The target, a nuclear transport factor 2 family protein: MTAGLSLASLPRRFARPLLAACMACLPALAAAATTEEELRAVEDQRQEAIRIQDFATLGRIYAPEFVAVDGSGQVIDRSQLFQVFAKGGSAQKFSTDEIRVLDLGETAVFIGRLVARAPTGVITYSARFSHVFVRRDGHWLCVSGQSTTIPEP

The starting design, a 91-residue minibinder: MSEEEKKEVKDWVKAREIIEEELASRADEEAVRRALERLKRAFPDASDEELKEFFLDVIEGILLYMVAMGQISKEEARRRLEEIRRKARGQ

Backbone model:
């Protein structure tokens, strides 16, 4: 019975040098995406899905129970939001910057500045927005949000 | 999504891009004319009346989106829509 030959008893010379080399590479390879990195990716997917009218993707981002306050102060649900996107979701490319993420574990708050620019580069619209996400079955789902237009000088 | 639904979505996105590009700075009669001309080239099988109706539907959608974003009031959106409708009728 070779009970002494376990993974823990692997030749320490190989395990230690290999482990040390893996530790030097491993932080770069094993680094998990932060909540901010994950939610930045969701925001990019959301913007592109609105632009191309990909409601299958939008349905995977927005929770069925989604409820939010829109920029005009009305309370809207997911169906009403999708109607707005379907009617007037912009074909222009938005950017999101000034990102702040509050990571609460199973919940996160994503805050960003949505910016639209004319071809000249002039900002034509900007808003500060917040989205509340919950982690569900390994995915981030948007359950609420609000935006406020940023006045320009 | 059916093939018909995919085409409708692609058409809407393409039309919206054209309209936004031409009306970006001003929504005057010349901008409306250029937008309708580009729409005709993009959708050559559509009649002039179908293109005008489609153009106005896209404009209304953009204005409603701007209201939802808080960029303009509902009253301002109605005013802009009526102005653009009048300009499109002149084409």

Binder helix 1 lay against target R51–Q53 and K87–A91. Helix 3 and the following loop met target V84, F85, G88 and G89, along with G71, S72, Y125 and T149. All structures and binding effects described here were computed rather than measured. Each variant was compared with the parent sequence, the best design up to that point.

## V9→H

V9→H was judged about neutral for predicted binding. Valine and histidine both rested against target Q53 from helix 1, and the imidazole ring found no new partner. The parent sequence kept V9.

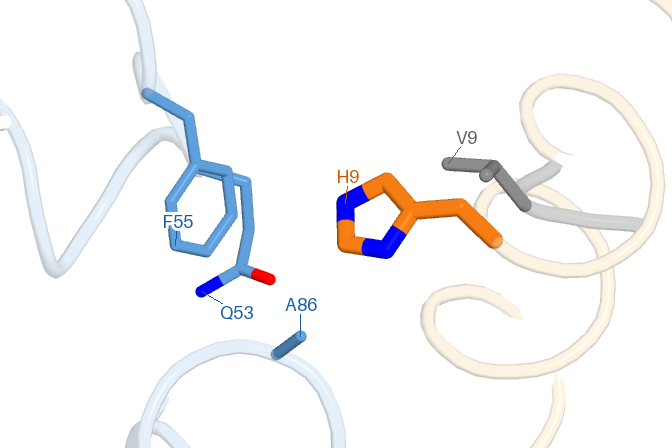
V9→H near target Q53, F55 and A86, with the old binder overlaid on the new pose (old side chain gray, new orange, target residues blue). These views use one predicted model apiece and draw its polar contacts as dashes; the description keeps to bonds found in a majority of the models.

## W12→R

With W12→R, predicted binding rose sharply. Tryptophan in helix 1 had leaned against target K87, whereas arginine hydrogen-bonded to its backbone. A long, flexible donor probably reached that backbone more easily than a rigid ring could. Binder E20 also settled against target S90, and R12 was carried forward.

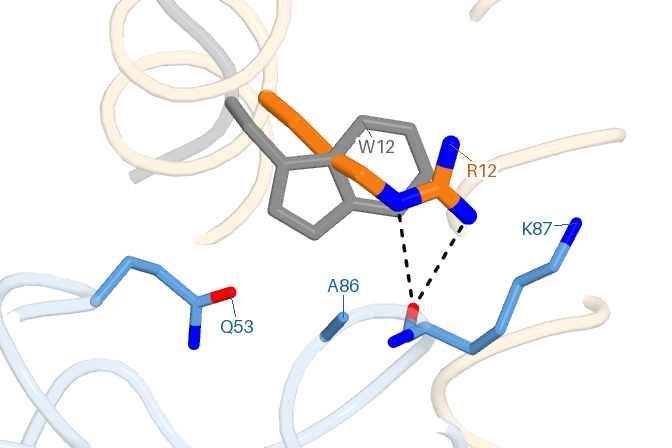
W12→R beside target Q53, A86 and K87.

## A68→F

A68→F tightened the binder's modelled hold. Alanine in helix 3 had touched target V84 and made backbone hydrogen bonds with G71 and S72. Phenylalanine kept the V84 contact and G71 bond and extended to target D70, I76, L81 and F85, suggesting that this largely hydrophobic patch suited more than a methyl group. Binder D57 gained a salt bridge to target K87, while binder R16 left target G88. F68 was retained.

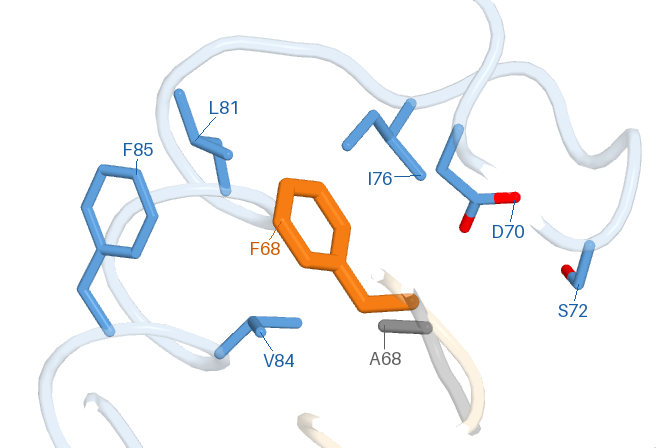
A68→F among target D70, S72, I76, L81, V84 and F85.

## D57→S and Y65→M

D57→S with Y65→M brought a predicted loss of affinity. Serine gave up the salt bridge to target K87. Methionine, further along helix 3, preserved tyrosine's contacts with target V84, F85 and G88 but not G89 or S90, and binder F68 lost target F85. Either substitution could have been responsible, and neither was kept.

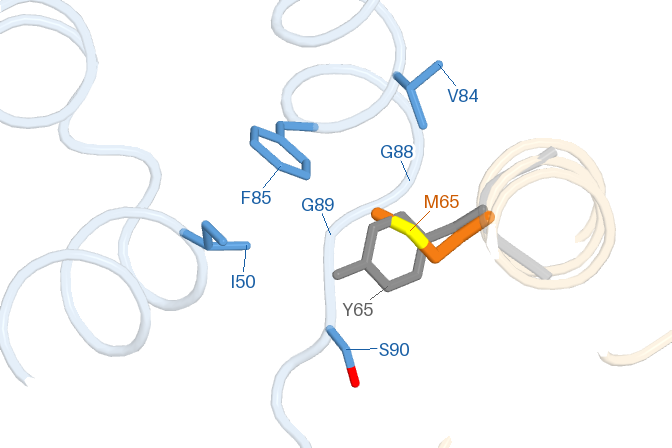
Y65→M with target I50, V84, F85 and G88–S90.

## R16→S and Y65→S

When R16→S and Y65→S were applied together, computed binding fell steeply. In helix 1, S16 preserved arginine's hydrogen bond to the target G89 backbone and lay against S90. Binder S65, however, only grazed target G88, where tyrosine had covered V84, F85 and G88–S90. The pose shifted, binder F68 lost target F85, and binder G70 lost its bond to target T149. The missing aromatic surface was a plausible cause, though not an isolated one. Both substitutions were discarded.

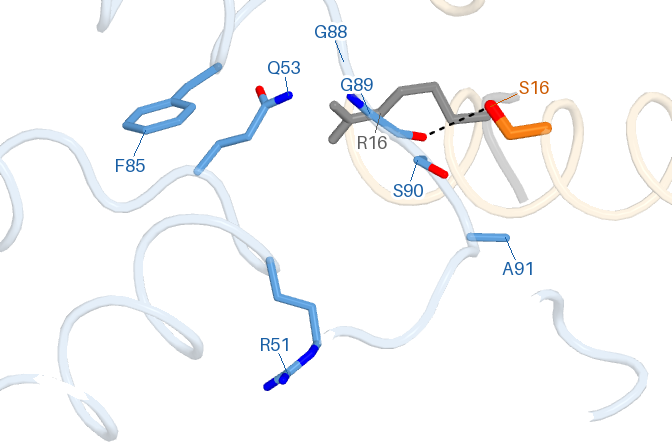
R16→S near target R51, Q53, F85 and G88–A91.

## I62→H and M69→N

I62→H with M69→N counted as a setback for predicted binding. Position 62 in helix 3 only skimmed the target with either side chain. N69 kept methionine's contact with target Y125 and its backbone bond to T149, but lost the F94 contact and the bond to Y125. The pose shifted: binder R16 moved its hydrogen bond from target G89 to G88, and binder V9 and Y65 left target Q53 and S90, respectively. A polar amide may have suited the aromatic patch poorly, but the two effects could not be separated. The parent sequence stood.

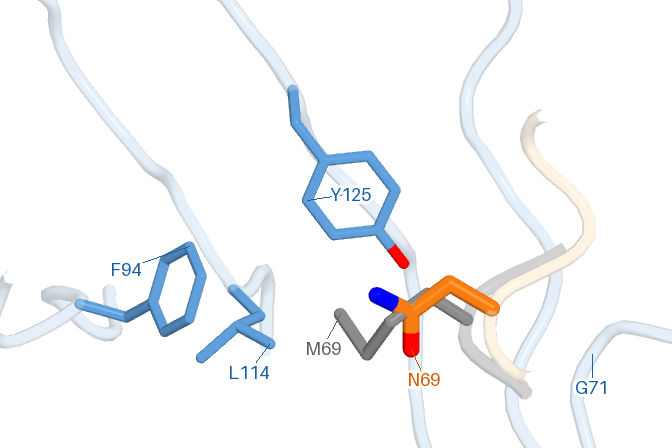
M69→N beside target G71, F94, L114 and Y125.

## R16→K and Q71→R

With R16→K and Q71→R, predicted binding went up. Lysine kept arginine's bond to the target G89 backbone, added one to the A86 backbone and lay against G88. In the binder's loop, R71 touched target Y125 as glutamine had. The contacts pointed to lysine, whose ammonium group can bridge carbonyl oxygens, although no variant isolated its contribution. Both substitutions were carried forward.

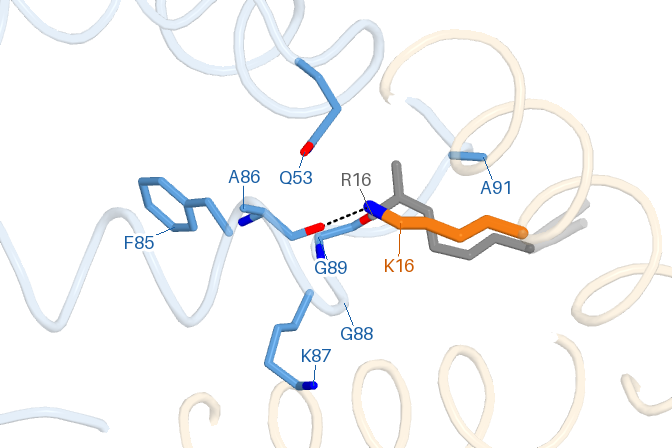
R16→K with target Q53, F85–G89 and A91.

## V13→Q

V13→Q left the modelled hold tighter than that of the parent sequence. Valine in helix 1 had touched target Q53. Glutamine kept that contact, reached A91 and hydrogen-bonded to the R51 backbone. These gains apparently outweighed contacts lost between binder E17 and target A91, and between binder Y65 and target S90. Q13 was adopted.

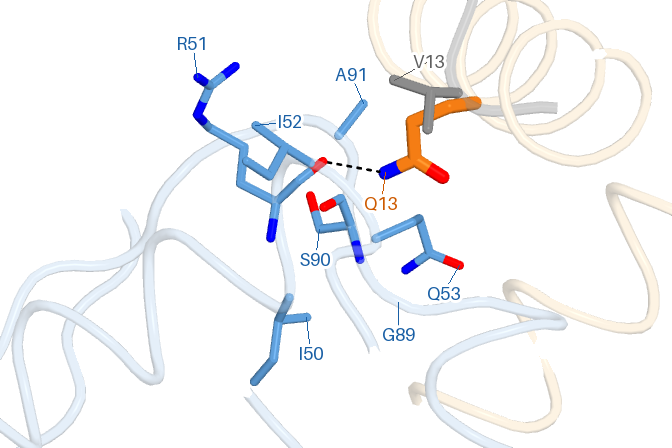
V13→Q amid target I50–Q53 and G89–A91.

## M69→A

M69→A registered a large predicted loss of affinity. Alanine still touched target Y125 and bonded through its backbone to T149, but the F94 contact and Y125 hydrogen bond disappeared. Helix 1 also suffered: R12 and Q13 lost their packing against target K87 and Q53, and K16 lost its bond to target A86. Methionine's reach may therefore have helped seat the whole binder, and M69 stayed.

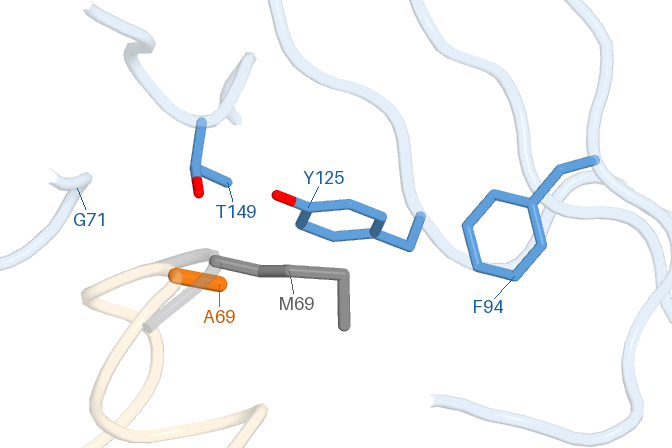
M69→A near target G71, F94, Y125 and T149.

## F68→V

When F68→V was applied, computed binding stayed about level. Valine retained target D70, V84 and the backbone bond with G71, but gave up I76, L81 and F85. Binder M69 lost its contact with target F94 and its bond to Y125, while binder E20 and K74 gained target Q92 and S72, perhaps in compensation. The aromatic ring thus seemed dispensable, though the parent sequence kept it.

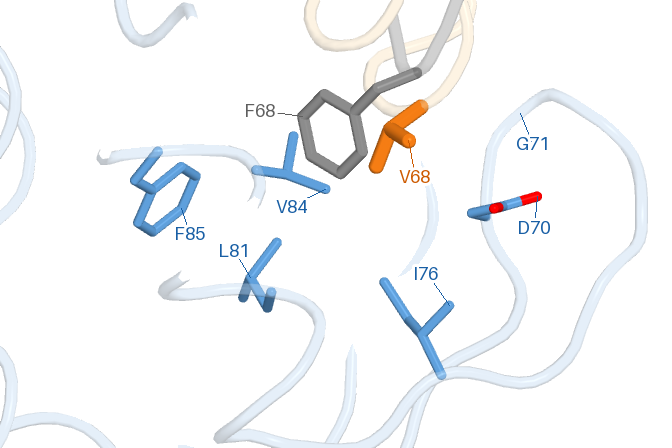
F68→V among target D70, G71, I76, L81, V84 and F85.

## K16→L

K16→L was judged unfavorable for predicted binding. Leucine lay against target G89 and S90, but its side chain had no donor to replace lysine's bonds to the A86 and G89 backbones, a likely source of the loss. The pose shifted, and binder Q13 parted from target R51 and Q53. New helix 1 contacts with target I52 and A91 did not make up the difference, so K16 remained.

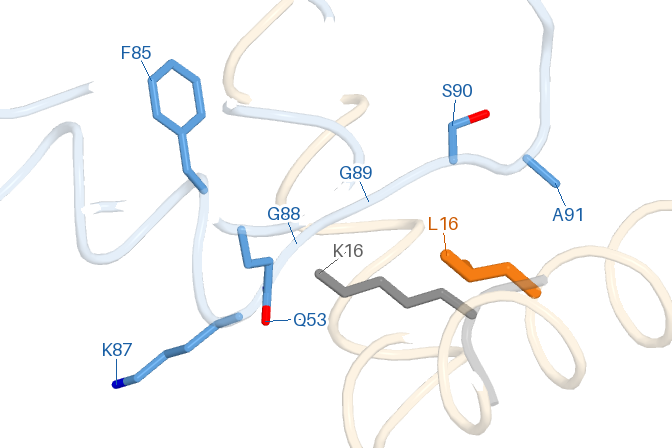
K16→L beside target Q53, F85 and K87–A91.

## Q13→E

With Q13→E, predicted binding dropped sharply. Glutamate merely brushed target R51 and A91, losing the R51 backbone bond and the Q53 contact. Although shaped like glutamine's amide, a carboxylate cannot donate a hydrogen bond to a carbonyl, which probably mattered more than any attraction to R51's positive charge. Among other rearrangements, binder K16 lost its bond to target A86. The substitution was dropped.

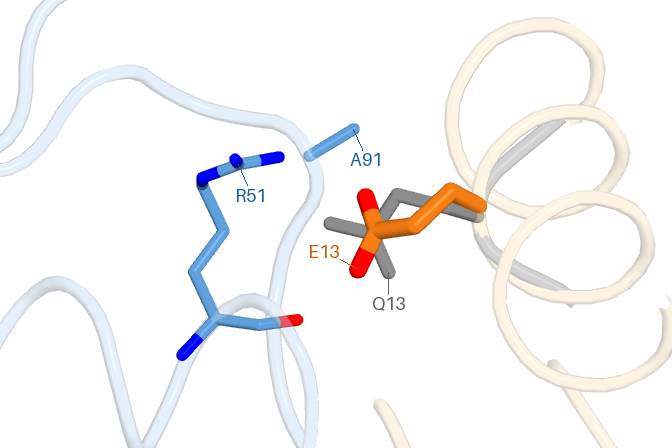
Q13→E near target R51 and A91, with the old binder overlaid on the new pose.

## R12→H

R12→H left the modelled hold far looser. Histidine still touched target K87 but made no bond to its backbone, much like the original tryptophan. No other contacts changed, strengthening the inference that arginine's value lay in that bond, perhaps aided by its charge. R12 was kept.

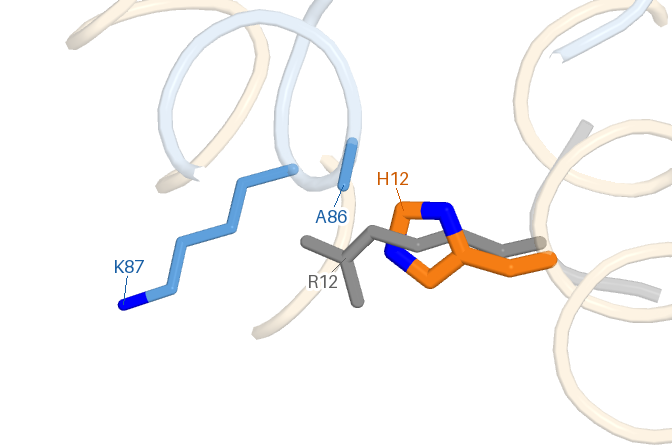
R12→H beside target A86 and K87.

## M69→V

M69→V carried a large predicted cost in affinity. Valine maintained both interactions with target Y125 but lost F94 and the backbone bond to T149. Binder Q13 lost target Q53, and binder K16 lost target A86 and G88, although binder E60 gained a salt bridge to target K87. Hydrophobicity without methionine's length appeared insufficient, and the parent sequence was unchanged.

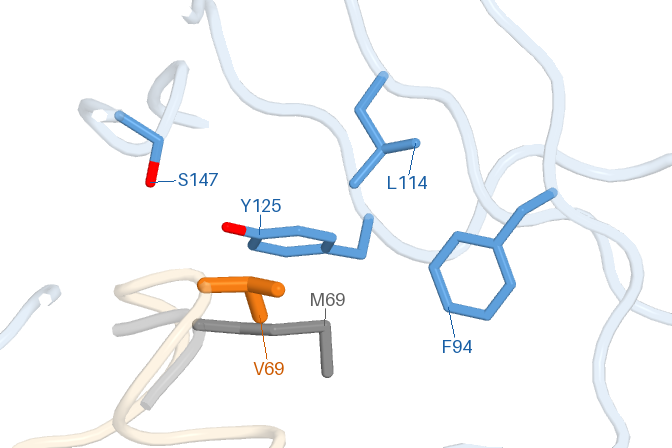
M69→V with target F94, L114, Y125 and S147.

## Q13→I

When Q13→I was applied, computed binding went down. Isoleucine rested against target I52 and Q53, forfeiting the A91 contact and the R51 backbone bond. As with the original valine, nonpolar contact seemed a poor exchange for an amide donor. Q13 remained.

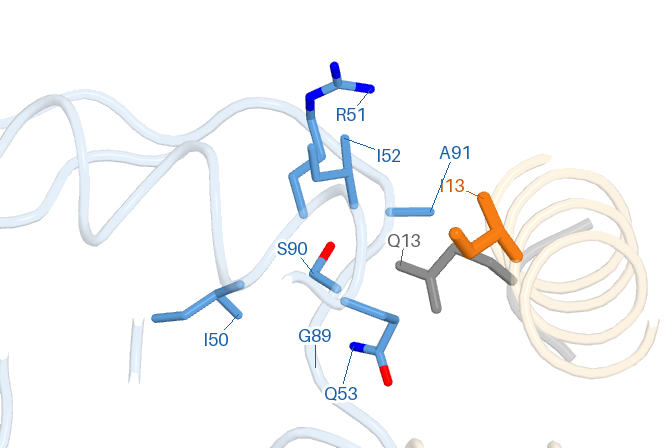
Q13→I amid target I50–Q53 and G89–A91.

## The resulting interface

The best design combined W12→R, V13→Q, R16→K, A68→F and Q71→R, and was predicted to bind far better than the starting design.

Its sequence: MSEEEKKEVKDRQKAKEIIEEELASRADEEAVRRALERLKRAFPDASDEELKEFFLDVIEGILLYMVFMGRISKEEARRRLEEIRRKARGQ

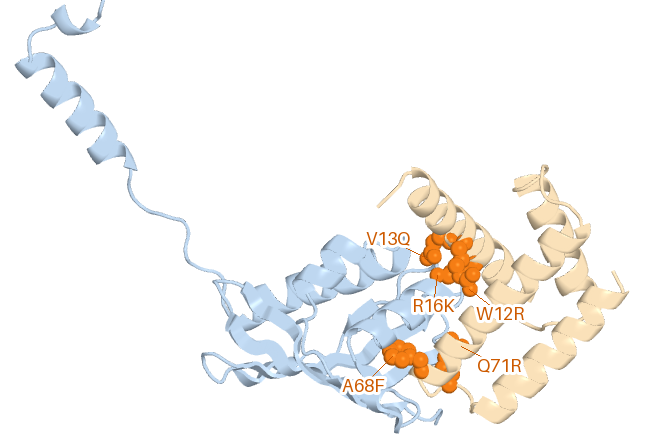
The final complex, with the target pale blue, the binder pale orange and side chains that differ from the start as orange spheres.

On binder helix 1, the predictions favored side chains that donated hydrogen bonds to the target's backbone: R12 to K87, Q13 to R51, and K16 to A86 and G89. They disfavored tryptophan or histidine at 12, acidic or branched nonpolar residues at 13, and leucine at 16.

On helix 3, they favored hydrophobic contact. Position 69 did best with long, flexible methionine against target F94 and Y125, and poorly with short side chains. At 68, beside target V84, phenylalanine improved on alanine, and valine served about as well as phenylalanine. Binder Y65 appeared worth preserving over target V84 and F85, although it was only replaced alongside other substitutions.